# A minibinder on the helix and proline-rich tail of RepA

The surface this binder covers on RepA, a plasmid-encoded protein from Gammaproteobacteria, combines the face of a helix near the N-terminus, the edge of another helix and a proline-rich tail. The 88-residue starting design met it mainly with helices 1 and 4.

Target sequence: MLKGSALALDIYAWLAHRLHRIEGRPVILYWMKLREQFAQEYSGKNADKDFKRAFMPALKQVLSVYPAAKVEQVKGGLLLYCSPPPIPYKS

Starting binder: HDDDDDLSFKEFRKILRKAISSVRAEARKRLGGSASDDEVRAYLKKMSRKELVRLAKKSLSKLGKKYGIKKYPDQLLHIIMAYFFVLQ

All structures and binding outcomes here were computed, not measured. Each variant was compared with its parent, the best design up to that point.

## The target's N-terminal helix and its surroundings

The Arg17→Asn/Asp74→Trp/Tyr83→Ile variant was predicted to bind far more weakly than its parent. Binder Arg17 had formed a salt bridge with target Asp10, Tyr83 had rested on target Ser5 and Leu9, and Asp74 had grazed target Ile87. No reliable pose emerged, so the changes could not be weighed separately.

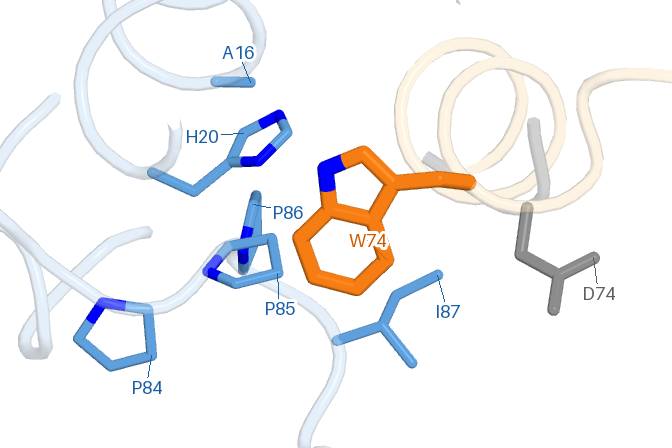
Asp74→Trp, laid onto the parent's pose near target Pro86 and Ile87, with the old side chain gray, the new one orange and target residues blue. In every panel, a dashed line is a polar contact in that particular model; the text counts only contacts that most of the models share.

Leu7→Trp/Ile79→Val/Leu87→Asn left a much weaker predicted binder, again without a trustworthy pose. Leu7's backbone had hydrogen-bonded to target His17, Ile79 had lain against target Tyr12, and Leu87 against target Ala8 and Gln61. Shorter valine and polar asparagine may have weakened helix 4's hydrophobic face.

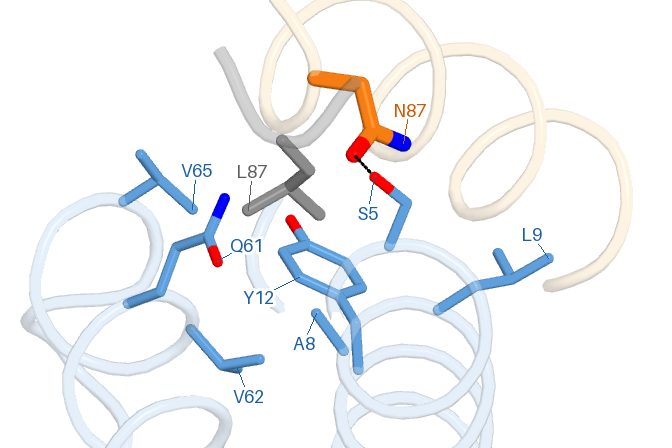
Leu87→Asn beside target Ala8, Leu9 and Gln61.

With Arg13→Lys/Asp74→Glu, predicted affinity fell. Lysine settled against target Asp10 and glutamate against target Ile87, both previously just brushed. The added contact did not explain the decline, and the starting design remained the parent.

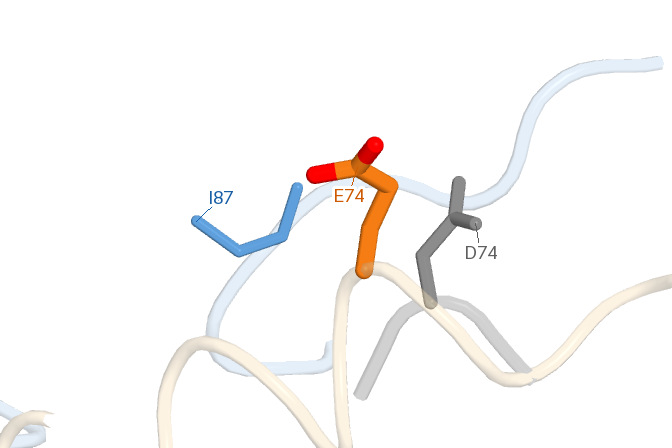
Asp74→Glu beside target Ile87.

## The proline-rich tail and the helix beside it

Modelled with the target, Gln75→Met/His78→Ala appeared to bind more tightly and became the parent. Glutamine had touched target Pro86; methionine also reached Ala16 and Pro85. Alanine gave up histidine's hydrogen bond to target Tyr12 and its contact with Ile87, sitting against Pro86 and Pro88. Binder Asp74 and Leu77 also met target Pro88, and binder Tyr72 hydrogen-bonded to target Arg21. A flexible nonpolar side chain paired with a small one probably suited the proline rings.

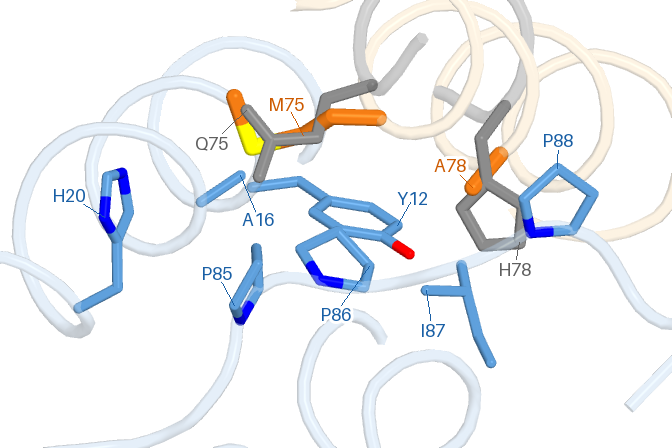
Gln75→Met/His78→Ala among target Tyr12, Ala16, Pro85, Pro86 and Pro88.

Against this parent, Phe9→Trp/Arg13→Ser/Arg49→Leu was predicted to bind far less tightly. Phenylalanine had covered target Ala13, Trp14 and His17; tryptophan traded Ala13 for Asp10 and Phe38. Serine hydrogen-bonded to target Asp10, while leucine lost arginine's contact with target Tyr89. The binder shifted and shed tail contacts, perhaps to accommodate the larger ring.

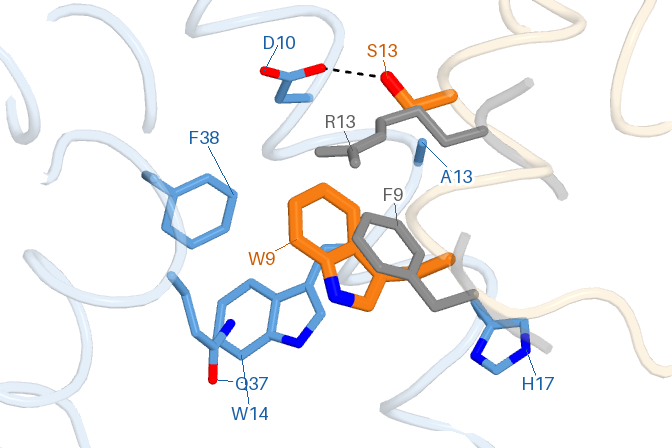
Phe9→Trp/Arg13→Ser near target Asp10, Ala13, Trp14, His17 and Phe38.

Phe12→Asn/Ala78→Phe made the binder much weaker in the prediction. Asparagine lost Phe12's packing against target Ala13 and His17. The new ring at 78 reached target Tyr12 and Ile87, but positions 74, 77 and 78 all left target Pro88. Lost hydrophobic cover and crowding at the tail could both have contributed.

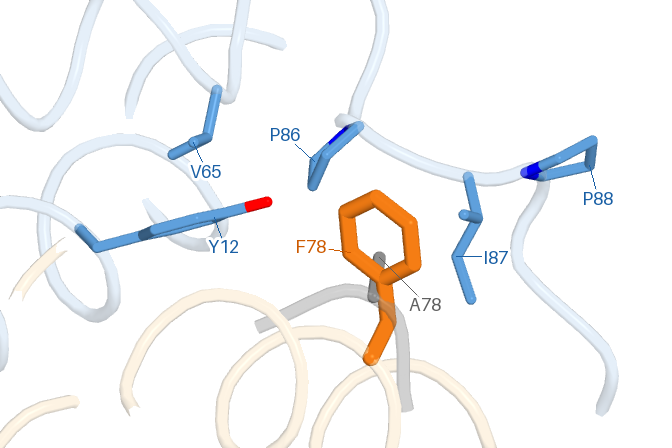
Ala78→Phe among target Tyr12, Pro86, Ile87 and Pro88.

## Helix 1 and the flanks of the tail

Where Arg17→Tyr/Lys57→Arg/Met81→Ile was introduced, predicted affinity climbed, and this variant became the parent. Tyrosine replaced the salt bridge to target Asp10 with a hydrogen bond and added packing against target Leu9, a natural fit for a ring tipped with a hydroxyl. Positions 57 and 81 made no lasting target contact before or after, though indirect effects remained possible.

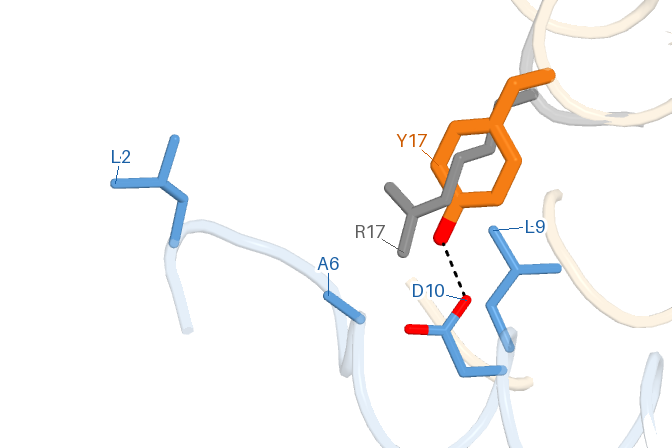
Arg17→Tyr beside target Leu9 and Asp10.

The modelled Phe12→Glu/Arg49→Tyr variant seemed a far weaker binder. Glutamate only skimmed target His17, where phenylalanine had covered both it and Ala13, and tyrosine lost the contact with target Tyr89. Binder Leu7's backbone hydrogen bond also disappeared. A charge was probably a poor substitute for the ring at 12.

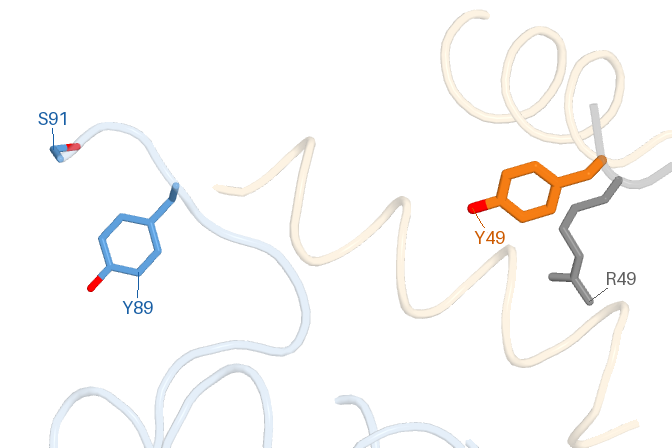
Arg49→Tyr near target Tyr89 and Ser91.

Val40→Ile/Lys71→Leu/Asp74→Pro was expected to bind much more weakly than the parent. Positions 40 and 71 stayed clear of the target, while position 74 moved from target Pro88 to Ile87. Contacts with target Arg21, Pro85 and Tyr89 were lost, possibly because proline's constrained backbone altered helix 4.

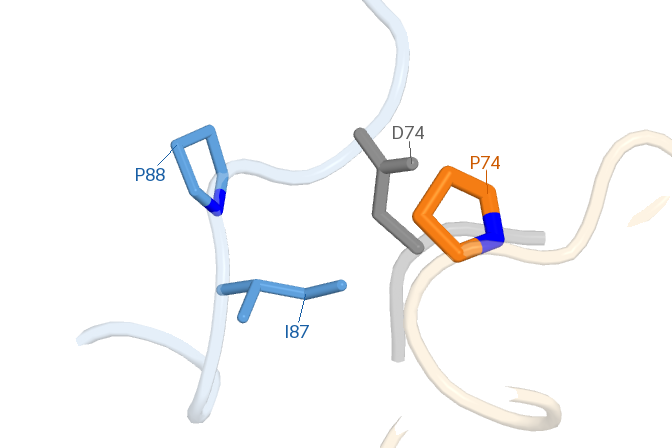
Asp74→Pro beside target Ile87 and Pro88.

## The rim and the supporting helices

Arg49→Asn/Ala56→Val left an about equally good predicted binder and was not carried forward. Asparagine kept the contact with target Tyr89, suggesting that it needed no positive charge. Position 56 remained outside the interface.

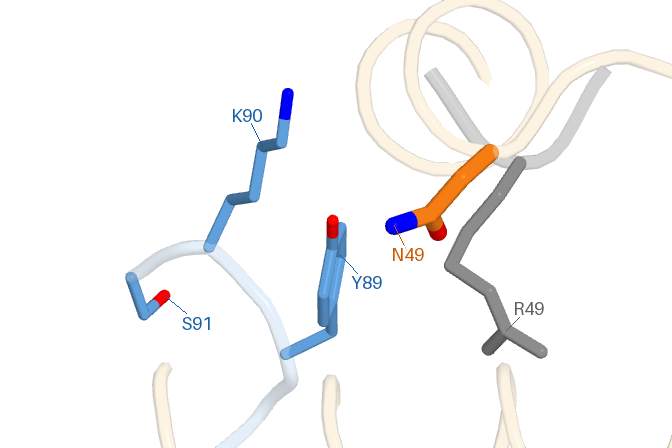
Arg49→Asn beside target Tyr89.

With Asp6→Glu/Val40→Ile, computed affinity was essentially preserved, and the parent stayed. Either acid formed a salt bridge with target Arg21, and position 40 again made no steady contact. That tolerance suggested the earlier loss had come from Lys71→Leu or Asp74→Pro.

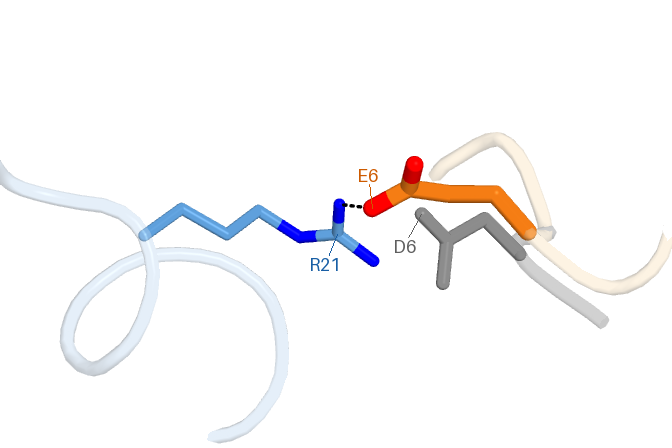
Asp6→Glu beside target Arg21.

The Leu44→Ala/Lys66→Asn variant looked no different in modelled binding and was set aside. Neither position had a persistent target contact, before or after.

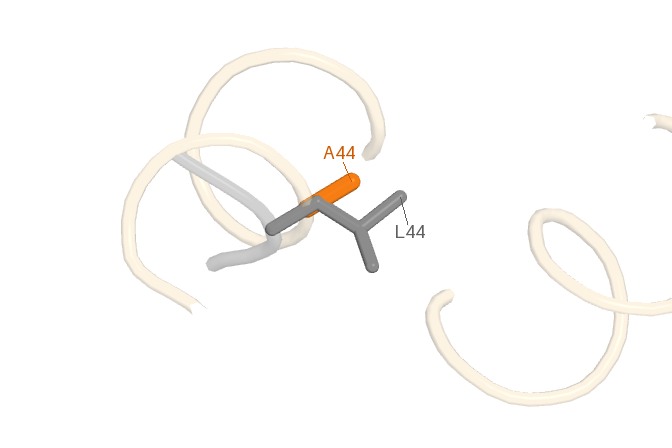
Leu44→Ala, with no target residue near enough to draw.

## The binder's N-terminal loop and helix 1

Leu7→Tyr/Phe9→Asn/Ile81→Met was predicted to bind far more weakly than the parent, and no dependable pose was found. Asparagine removed the ring that had covered target Ala13, Trp14 and His17, a plausible cause. Tyrosine might also have disturbed position 7's backbone hydrogen bond to target His17; Ile81 had been outside the interface.

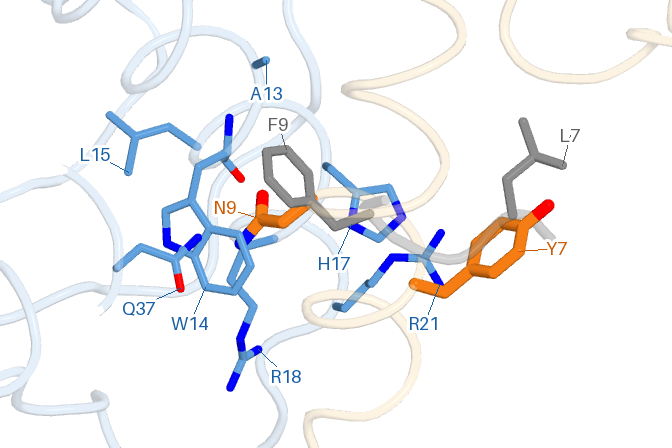
Leu7→Tyr/Phe9→Asn, laid onto the parent's pose near target Ala13, Trp14 and His17.

Asp2→Asn/Ala25→Ser left predicted binding about the same, so the parent was retained. Neither the old nor the new residues engaged the target steadily.

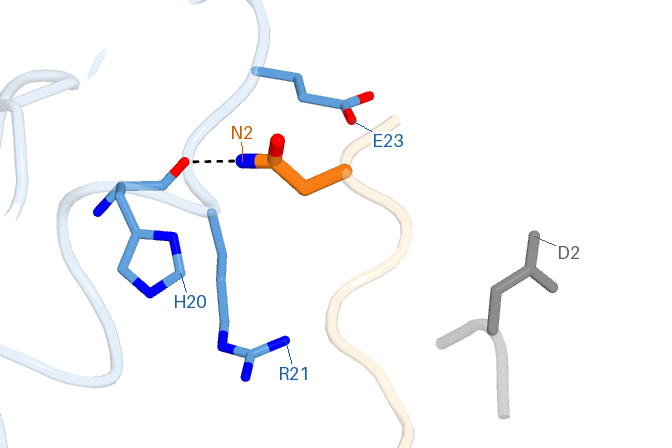
Asp2→Asn, with the parent laid onto the variant's pose, near target His20, Arg21 and Glu23.

With Ser8→Arg/Leu16→Phe/Leu77→Phe, predicted affinity dropped sharply. Serine had grazed target His17; arginine lay against target Arg21, bringing like charges together. Phe16 extended leucine's contact with target Leu9 to Tyr12 and Ala13, and position 77 moved from target Pro88 to Tyr89. The binder shifted, gaining salt bridges through its Asp5 but losing hydrogen bonds from Leu7 and Tyr72. Repulsion and extra bulk were both plausible causes.

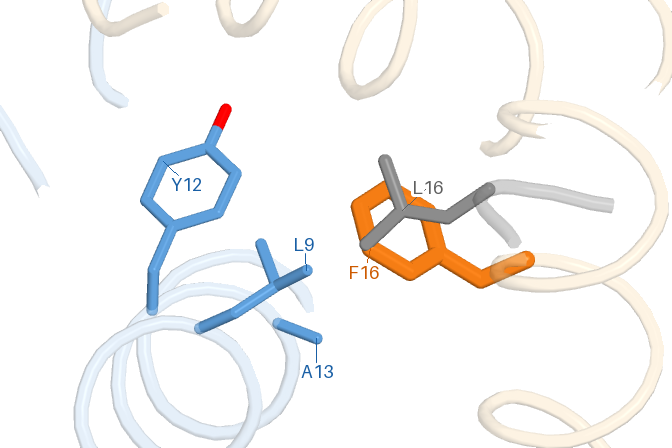
Leu16→Phe against target Leu9, Tyr12 and Ala13.

## Helix 4 between target Tyr12 and the tail

In the model, Met75→Gln/Ala78→His appeared to be a weaker binder. Restoring the original pair brought back histidine's hydrogen bond to target Tyr12, and glutamine bonded to target Ile87's backbone. However, position 75 left target Ala16 and Pro86, positions 74 and 78 left target Pro88, and binder Tyr72 lost its bond to target Arg21. Close nonpolar packing here seemed worth more than the regained hydrogen bonding.

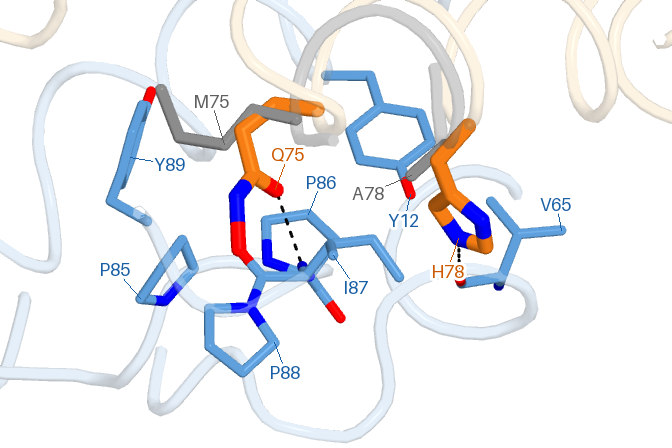
Met75→Gln/Ala78→His among target Tyr12, Pro85, Pro86, Ile87 and Tyr89.

Phe12→Met/Asp74→Glu/Ile79→Lys was predicted to bind much less tightly than the parent and gave no credible pose. The replaced residues had touched target Ala13 and His17, Pro88, and Tyr12, respectively. Burying lysine's charge where isoleucine had sat would probably be costly, though the other changes may have contributed.

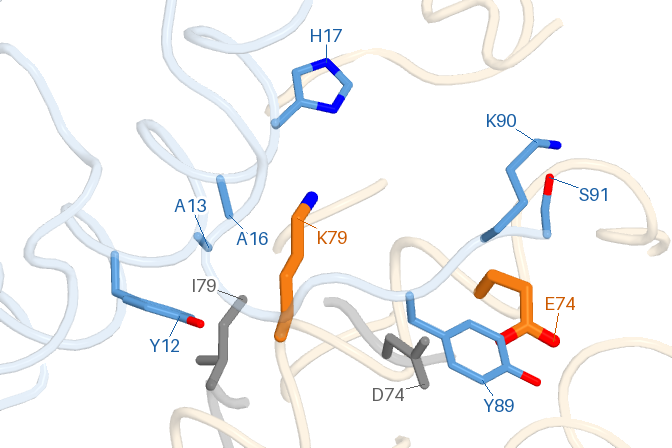
Asp74→Glu/Ile79→Lys, with target Tyr12, Ala16 and Tyr89 among the residues drawn.

## What this surface asks of a binder

The best design overall carried Arg17→Tyr/Lys57→Arg/Gln75→Met/His78→Ala/Met81→Ile. It had a confidently modelled interface and was predicted to bind more tightly than the starting design.

Final binder: HDDDDDLSFKEFRKILYKAISSVRAEARKRLGGSASDDEVRAYLKKMSRKELVRLARKSLSKLGKKYGIKKYPDMLLAIIIAYFFVLQ

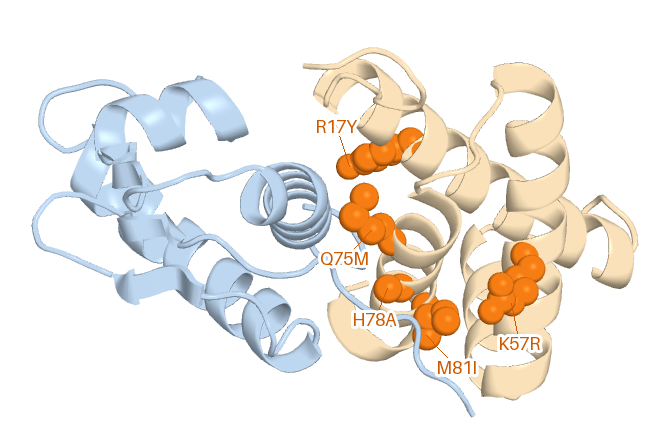
The final complex, with the target pale blue, the binder pale orange and the changed side chains as orange spheres.

Changes always came in groups, so preferences at single positions are inferences. On helix 1, the predictions favor phenylalanines at 9 and 12 over target Ala13 and His17, aliphatic Leu16 and Ile20 against target Leu9, and Tyr17 spanning target Leu9 and Asp10. On helix 4, they favor flexible, nonpolar Met75 with small Ala78 against the prolines, supported by Asp74 and Leu77, while Ile79, Tyr83 and Leu87 cover the target's N-terminal helix. At the rim, they favor keeping Leu7's backbone bond to target His17, with Tyr72 and an acid at 6 facing target Arg21.

The predictions argue against polar or charged replacements at 9, 12 and 79, bulky rings at 78, a positive charge beside target Arg21, and any pairing of changes that pulls helix 4 away from target Pro88.